# Shaping an antibody against Klebsiella TolA

A methionine, the only one in the target's sequence, sits on a helix rich in small alanines. Its long, flexible side chain belongs to Klebsiella's cell envelope integrity TolA C-terminal domain-containing protein. Here an antibody Fv was changed step by step against that target, and each variant was compared with the parent sequence, meaning the best design up to that point. All structures and binding effects are computed estimates that only experiments could confirm.

Target: SDQSPQANVSRYLTQVQRAIFAKIDQPASWQGQKCSVRLTLQRDGTVHNPAVESGDPALCAAVMSALNEAKIPPAPDEKTYQTSSHVVLDFR

Starting antibody: VH: EVQLQQSGPELVKPGASVKVSCKASGYTITRSDIYWVKQSHGKSLEWIGYIDAGDGDTSYNQKFKGKATLTVDKSSSTAFMHLNSLTSEDSAVYYCARFYFDTTGYTWYWGQGTSVTVSS VL: DIVLTQSPASLAVSLGQRATISCKASQSVSKYGINLLNWYQQKPGQPPKLLIYAASKLASAIPARFSGSGSGTDFTLNIHPVQEEDAATYYCQQLAQSPATFGGGTKLEIK

Backbone model:
Amino acid sequence: SDQSPQANVSRYLTQVQRAIFAKIDQPASWQGQKCSVRLTLQRDGTVHNPAVESGDPALCAAVMSALNEAKIPPAPDEKTYQTSSHVVLDFR
Amino acid sequence: EVQLQQSGPELVKPGASVKVSCKASGYTITRSDIYWVKQSHGKSLEWIGYIDAGDGDTSYNQKFKGKATLTVDKSSSTAFMHLNSLTSEDSAVYYCARFYFDTTGYTWYWGQGTSVTVSS
Amino acid sequence: DIVLTQSPASLAVSLGQRATISCKASQSVSKYGINLLNWYQQKPGQPPKLLIYAASKLASAIPARFSGSGSGTDFTLNIHPVQEEDAATYYCQQLAQSPATFGGGTKLEIK
Repeated sequence: SDQSPQANVSRYLTQVQRAIFAKIDQPASWQGQKCSVRLTLQRDGTVHNPAVESGDPALCAAVMSALNEAKIPPAPDEKTYQTSSHVVLDFR
Repeated sequence: EVQLQQSGPELVKPGASVKVSCKASGYTITRSDIYWVKQSHGKSLEWIGYIDAGDGDTSYNQKFKGKATLTVDKSSSTAFMHLNSLTSEDSAVYYCARFYFDTTGYTWYWGQGTSVTVSS
Repeated sequence: DIVLTQSPASLAVSLGQRATISCKASQSVSKYGINLLNWYQQKPGQPPKLLIYAASKLASAIPARFSGSGSGTDFTLNIHPVQEEDAATYYCQQLAQSPATFGGGTKLEIK
């Protein structure tokens, strides 16, 4: 498997997105809607200061609600945390 | 503080065009969608469409395709709505709006409205 | 399009009492596991003001005397206790299906 720092960050942020999506019903007929959210991830996976950057108001409401319920895993190591803590996540 | 300042009222004749502006301040326009709404006198609101100020993508209510064109000028932080081939049915107050959503809450910021009156 | 029917079209409520406004959708407004229904207040000459989102959640800086409830197709806005400044027209809005549509409005007067 790829163990580069970029691959580790990509893997972790994918896990974060999946944890958030797990709290959103995803109907088969998603209409190409998107939502971009800026947030700060703590080392333990806690989300601080989430804010919508852009997107569909309906999907963004779902994402913001899901952030309150999501079980986000902690970063796997300190380097991944430092590189990925200030992020914009895209939900589609 | 976030403000959306719209251009002033328009009195125009049928068949003319009008361009309503919406100048953003207190945030970077390139990081948000700008929505446009029509409200005819004494009637409810209708979403016209929105423009993603970051990449220029637009989405329109089908009812307004061909009537309204949305653009943005990033350098002046101003969004525009162009209405063509005006008829009396286009007489309304037009609003621009954007929403803000974070841990402190969810709100919509609105421009003050631009009255467009189409009169022969 | 989803049609939203508000009732009553107008009501007069005494100061301090409860105002109840209904919004009924022609089809479900649930999407992503959320009832995508907003409530707005609009006073003459002013833009609308968001009161409630996701059927029941208070928007920023909105007093707790405003509350929303309902699911699926039937929704209610309650104002209790009603104050003088609550005289306005109230609109529901669905965001579940494009285009987002609004109800016809309910005018609240303080008697």

Antibody residues are labelled VH or VL and numbered sequentially along each chain. The starting design could not be placed on the target with confidence.

## 1. VH D to N at position 55

In terms of predicted binding, D to N at VH position 55 was a step backward. This change in CDR-H2 removed a negative charge while keeping nearly the same shape. Neither version had a reliable pose, so no contact could explain the drop, and the starting design remained the parent sequence.

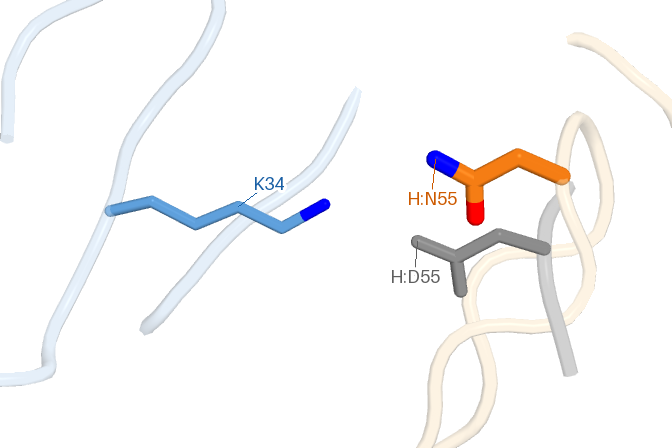
VH D to N at position 55 near target K34, with the old side chain in gray, the new one in orange and target residues in blue. The close-ups each come from a single predicted structure, whose polar contacts are dashed; some don't hold up in repeat predictions, and the text doesn't count them.

## 2. VH Y to F at position 35, VL L to M at position 36

Following Y to F at VH position 35 and L to M at VL position 36, the modelled complex was less stable. The first change took a hydroxyl out of CDR-H1, and the second made a CDR-L1 side chain longer and more flexible. With the pose still uncertain, the cause was unclear. Both were dropped.

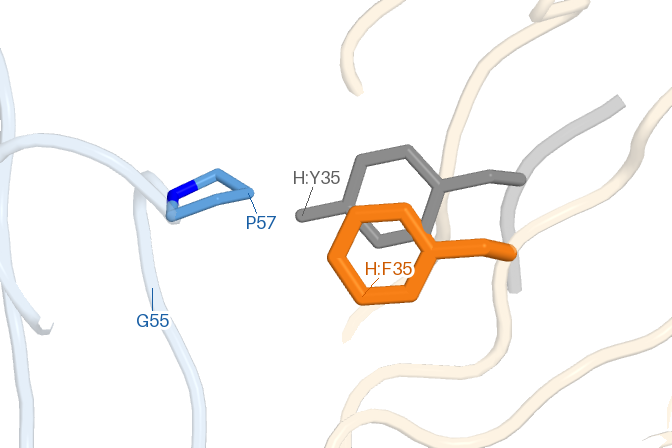
VH Y to F at position 35, with target G55 and P57.

## 3. VH F to Y at position 101, VL G to N at position 33

With F to Y at VH position 101 and G to N at VL position 33, binding was expected to be stronger, and a confident pose emerged. In CDR-H3, VH Y101 formed a backbone-to-backbone hydrogen bond with target V52, on a strand. It also nestled against V52 and the helix residues A61 and M64, a nonpolar patch well suited to an aromatic ring. In CDR-L1, VL N33 rested against target D25.

Either change could have been responsible, and both entered the parent sequence.

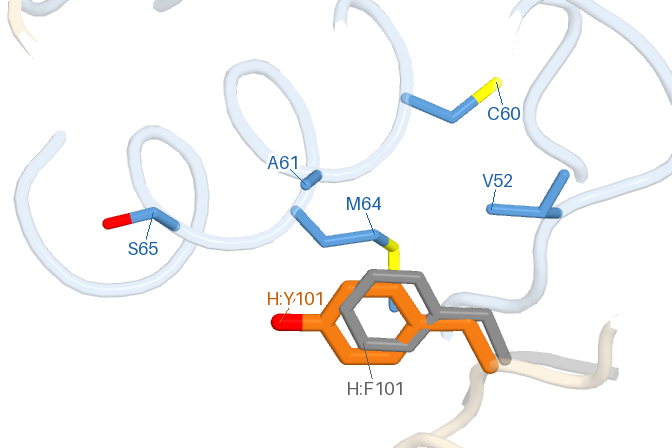
VH F to Y at position 101, with target V52, A61 and M64 among the residues drawn.

## 4. VH T to F at position 103

T to F at VH position 103 was a large setback for predicted binding. The small threonine in CDR-H3 had lain against target P50, whereas the variant had no dependable pose. Aromatic rings often stack well on proline, but this spot may have lacked room for one. Threonine stayed.

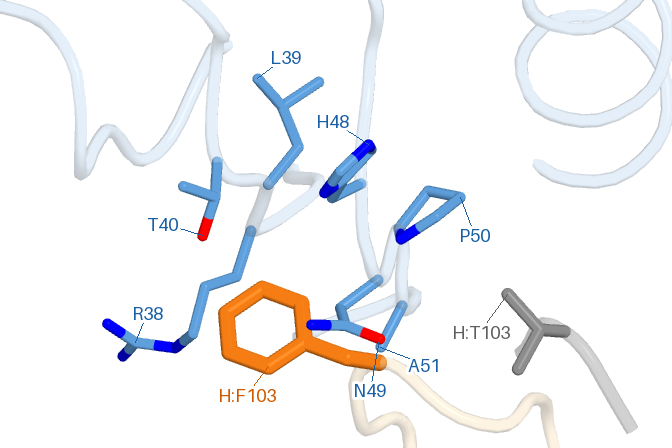
VH T to F at position 103, laid onto the earlier pose near target N49, P50 and A51.

## 5. VH D to S at position 102

After D to S at VH position 102, the modelled complex was far less stable and its pose became uncertain. VH D102 had simply leaned on target A51, a contact that does little to explain such a large effect. The aspartate may have helped hold CDR-H3 in shape, and it was retained.

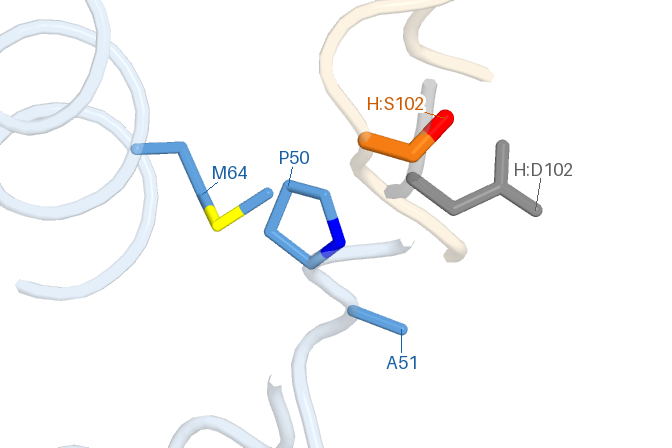
VH D to S at position 102, with target P50, A51 and M64.

## 6. VH S to N at position 32, VH D to E at position 102

For the variant with S to N at VH position 32 and D to E at VH position 102, expected binding was much weaker. VH S32 in CDR-H1 had only grazed target E53, and VH D102 had sat against target A51. Both side chains grew, and the antibody no longer settled into a clear position. Keeping the negative charge at 102 was not enough to preserve binding in the model, though the other change may have contributed. Neither was kept.

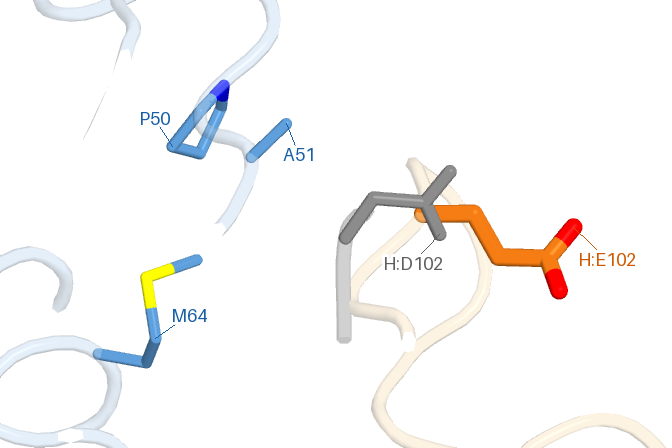
VH D to E at position 102, with target P50, A51 and M64.

## 7. VH Y to R at position 101

Predicted binding took a large step backward with Y to R at VH position 101, and the pose was no longer trustworthy. Arginine could in principle have made the same backbone hydrogen bond to target V52. The likelier problem was its charged tip, which is costly to bury against the nonpolar V52, A61 and M64. The parent sequence kept its tyrosine.

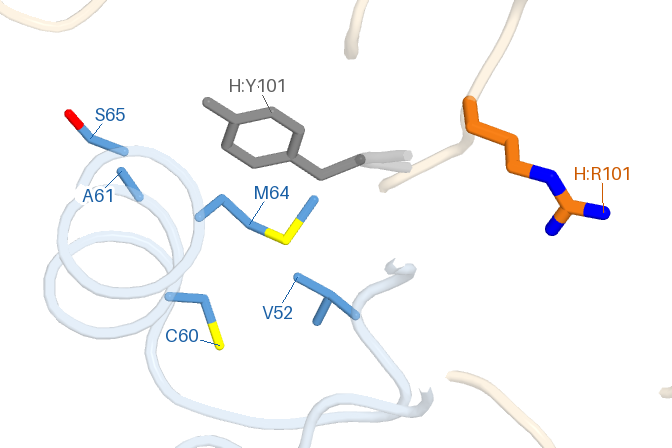
VH Y to R at position 101, laid onto the earlier pose near target V52, A61 and M64.

## 8. VH Y to T at position 35, VH D to E at position 102

Y to T at VH position 35, together with D to E at VH position 102, left the modelled complex much less stable, with no reliable pose. VH Y35 had hydrogen-bonded to the backbone of target G55 and packed against P57, and threonine was probably too short to do the same. The change at 102, beside target A51, could also have done the damage. Both were discarded.

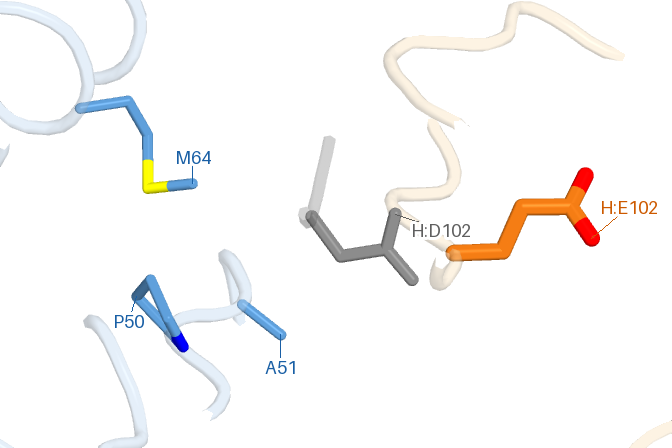
VH D to E at position 102, laid onto the earlier pose near target P50, A51 and M64.

## 9. VH D to Y at position 33, VH D to Y at position 102

With D to Y at both VH positions 33 and 102, binding was expected to be far weaker. VH D33 in CDR-H1 had made a hydrogen bond to the backbone of target G55, while VH D102 had touched target A51. Bulky rings may have crowded these close approaches, but the variant's pose was too uncertain to tell. Both aspartates stayed.

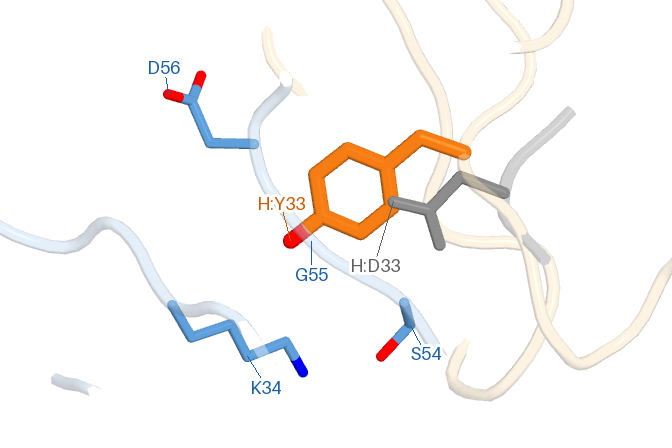
VH D to Y at position 33, with target K34, S54, G55 and D56.

## 10. VL Y to I at position 32

Y to I at VL position 32 was a step down in predicted binding. This CDR-L1 tyrosine had packed against target I24, P27, W30, A58, L59 and A62, and hydrogen-bonded to Q33. With isoleucine, no clear pose remained. Isoleucine is hydrophobic too, but it lacks the broad ring and polar tip that seemed to suit this site. The change was dropped.

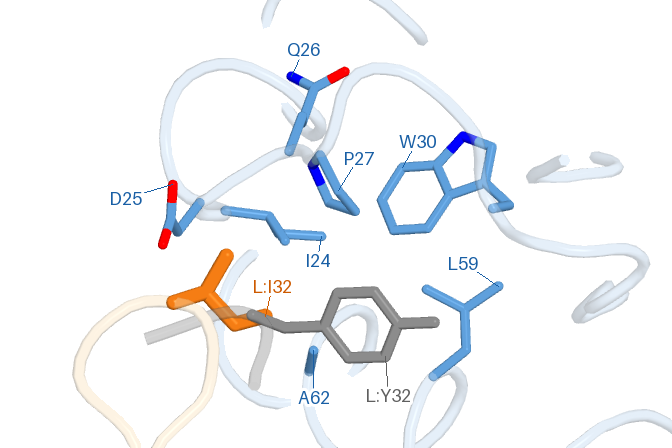
VL Y to I at position 32, laid onto the earlier pose near target I24, P27, W30, L59 and A62.

## 11. VH R to L at position 31

Following R to L at VH position 31, the modelled complex was far less stable and could not be placed reliably. VH R31 in CDR-H1 had lain against target E53. A long, positive side chain is a natural neighbor for glutamate, and leucine probably gave up that match. Arginine remained.

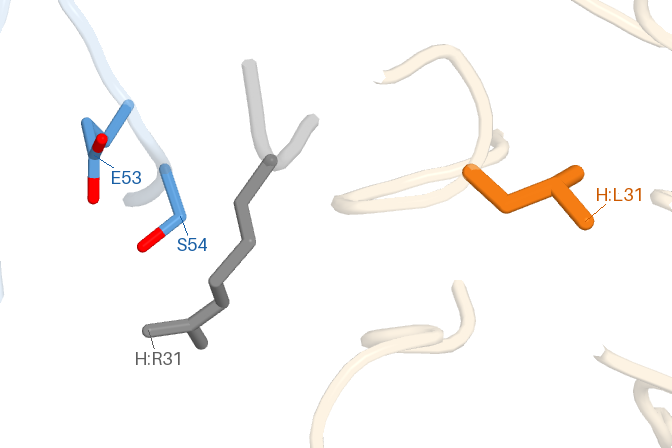
VH R to L at position 31, laid onto the earlier pose near target E53 and S54.

## 12. VL L to Q at position 36, VL A to G at position 59

For L to Q at VL position 36 combined with A to G at VL position 59, expected binding was stronger. VL L36 had packed against target A58. Glutamine kept that contact and added a hydrogen bond to the A58 backbone, which leucine's side chain cannot make. VL position 59, in CDR-L2, had no lasting target contact before or after, and elsewhere VL Y32 lost touch with target P27.

The new hydrogen bond was a plausible source of the gain, although an indirect effect of the glycine could not be excluded. Both changes joined the parent sequence.

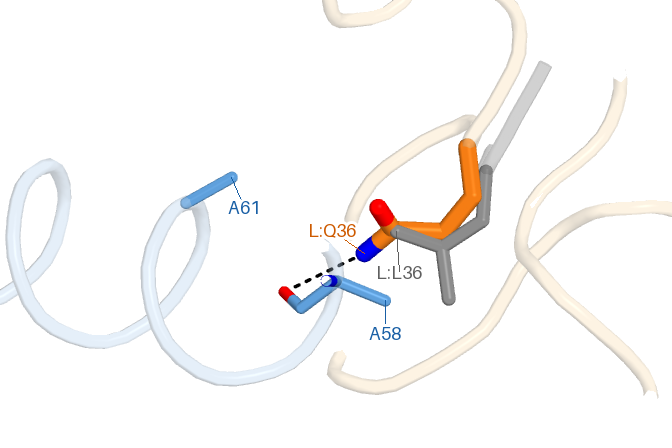
VL L to Q at position 36, with target A58 and A61.

## 13. VH Y to F at position 101, VL L to V at position 95

Y to F at VH position 101 with L to V at VL position 95 set predicted binding far back and left the pose in doubt. Phenylalanine retained the ring that had met target V52, A61 and M64, and VL L95 in CDR-L3 had only brushed target P57 and A58. Those contacts did not explain so large a loss, and it could not be pinned on the missing hydroxyl. Neither change was kept.

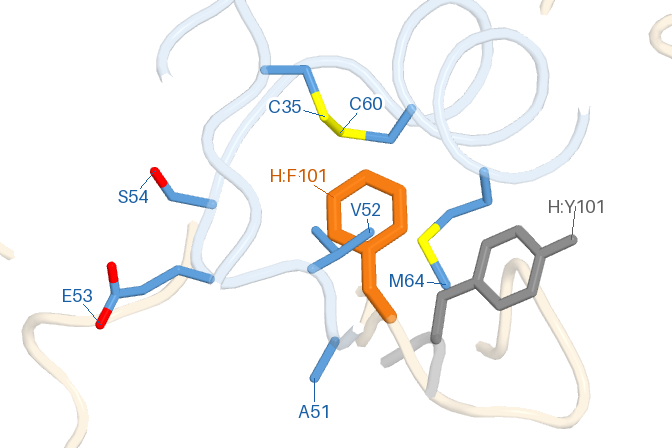
VH Y to F at position 101, laid onto the earlier pose near target V52, C60 and M64.

## 14. VH F to W at position 99, VH D to L at position 102

After F to W at VH position 99 and D to L at VH position 102, the modelled complex was much less stable, without a convincing pose. VH F99 in CDR-H3 had packed against target V52 and P57, where tryptophan may have been too large. Leucine, meanwhile, replaced the aspartate beside target A51, a residue whose loss had been costly on its own. The parent sequence was unchanged.

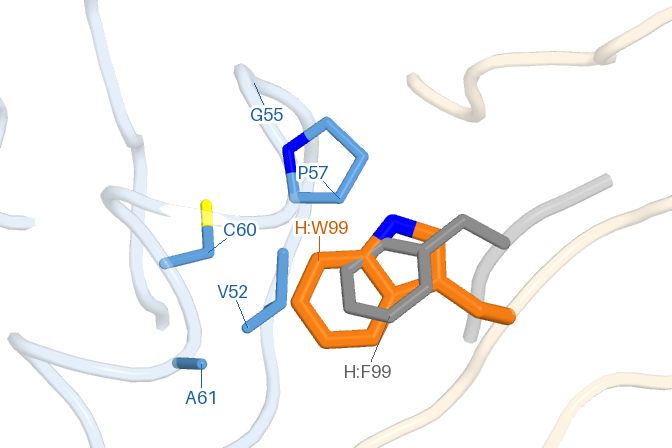
VH F to W at position 99, with target V52, G55, P57, C60 and A61.

## 15. VH D to V at position 102, VL Q to F at position 36

With D to V at VH position 102 and Q to F at VL position 36, expected binding was far weaker and the pose was unresolved. Phenylalanine could not reproduce glutamine's hydrogen bond to the backbone of target A58, and it brought extra bulk toward the helix. Valine again removed the aspartate next to target A51, so either change might have been at fault. Both were set aside.

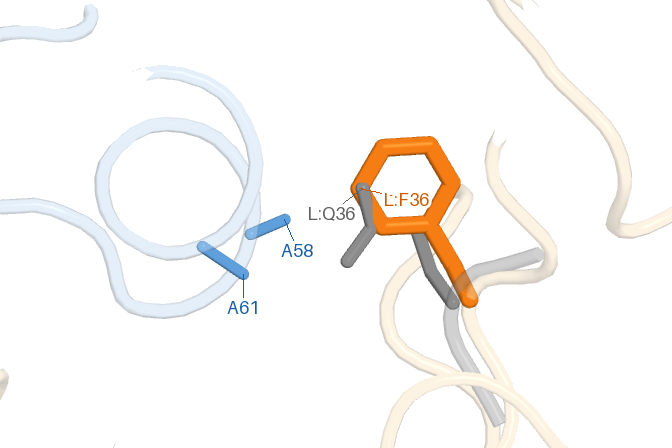
VL Q to F at position 36, laid onto the earlier pose near target A58 and A61.

## 16. VH F to A at position 99, VL Y to I at position 32

For predicted binding, F to A at VH position 99 with Y to I at VL position 32 was a large step backward. One ring had covered target V52 and P57. The other had met target I24, W30, A58, L59 and A62 while hydrogen-bonding to Q33. Losing both probably stripped away much of the nonpolar packing, and no firm pose survived. Both rings stayed in the parent sequence.

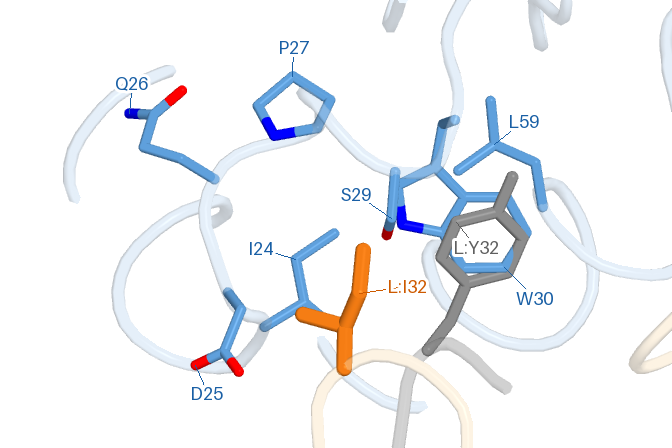
VL Y to I at position 32, with target I24, P27, W30 and L59 among the residues drawn.

## 17. VH G to D at position 105

Following G to D at VH position 105, the modelled complex was far more stable. Neither residue at this CDR-H3 position made steady contact with the target, but the interface shifted around it. VH R31 gained packing against target R38 and E53, and VH S32 formed a backbone-to-backbone hydrogen bond with E53. In exchange, VH T103 left target N49, VL Y32 left target I24, and VL Q36 lost its hydrogen bond to target A58.

Aspartate allows fewer backbone conformations than glycine, so it may have steadied the loop and seated VH better along the target strand. The change was carried forward.

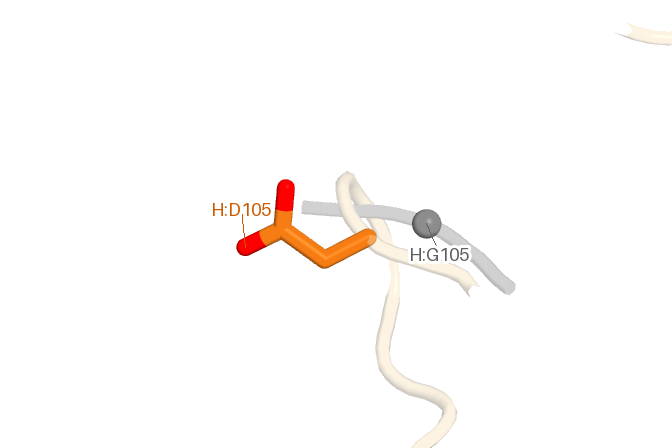
VH G to D at position 105, with no target residue close enough to be drawn.

## 18. VH D to W at position 55, VH Y to M at position 101

For the variant with D to W at VH position 55 and Y to M at VH position 101, binding was expected to be stronger. VH D55 had formed a salt bridge with target K34, while tryptophan made no persistent contact. VH M101 kept the backbone hydrogen bond to target V52 and the packing against V52, A61 and M64. Next door, VH Y100 gained a contact with target A51.

Flexible methionine may have fitted the nonpolar patch more easily, though the gain could not be assigned to either change. In this background, position 101 needed neither a ring nor a hydroxyl. Both changes were kept.

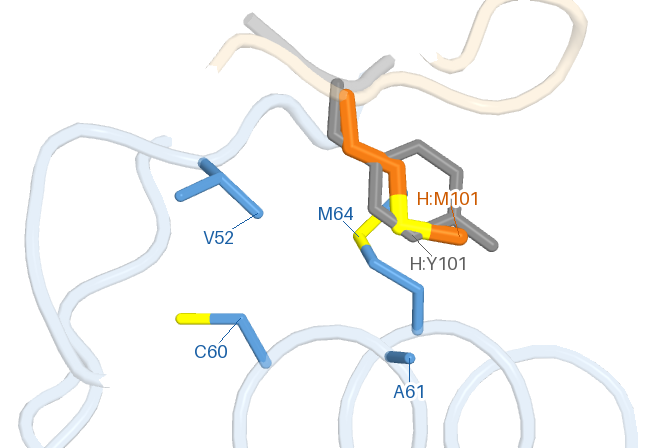
VH Y to M at position 101, with target V52, C60, A61 and M64.

## What this target wants from a binder

The design from trial 18 was the best overall, with a confident modelled interface and far better predicted binding than the start. It carried VH W55, M101 and D105, along with VL N33, Q36 and G59.

Final antibody: VH: EVQLQQSGPELVKPGASVKVSCKASGYTITRSDIYWVKQSHGKSLEWIGYIDAGWGDTSYNQKFKGKATLTVDKSSSTAFMHLNSLTSEDSAVYYCARFYMDTTDYTWYWGQGTSVTVSS VL: DIVLTQSPASLAVSLGQRATISCKASQSVSKYNINQLNWYQQKPGQPPKLLIYAASKLGSAIPARFSGSGSGTDFTLNIHPVQEEDAATYYCQQLAQSPATFGGGTKLEIK

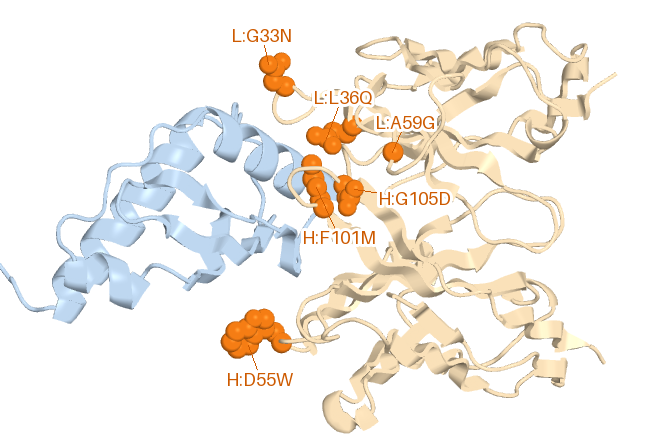
The whole final complex, with the target in pale blue, the antibody in pale orange and side chains that differ from the start as orange spheres.

The predictions favor a binder that pairs its backbone with the target's strand and covers the adjacent helix with nonpolar side chains. VH M101 and S32 made the backbone hydrogen bonds, to target V52 and E53. For the patch formed by target V52, A61 and M64, the models favor a sizeable, uncharged side chain at VH 101, such as methionine or tyrosine. Aromatic rings at VH F99, Y35 and W108 covered target P57. On the light chain, VL Y32 met target A58, L59 and A62, supported by VL I34 on A61 and A62 and VL Q36 on A58.

Around that core, the predictions favor matched polar groups. VH R31 formed a salt bridge with target E53, despite lying near the like-charged R38. VH D52 paired with target K34, and VH D33 hydrogen-bonded to the backbone of target G55. They also favor aspartate at VH 102 and 105, possibly for the shape of CDR-H3. Every variant that replaced VH D102 fared far worse, although only serine was tested alone.

The changes to avoid, on these predictions, are arginine at VH 101, a bulky ring at VH 103, a nonpolar substitute for VH R31, and a smaller aliphatic residue in place of VL Y32.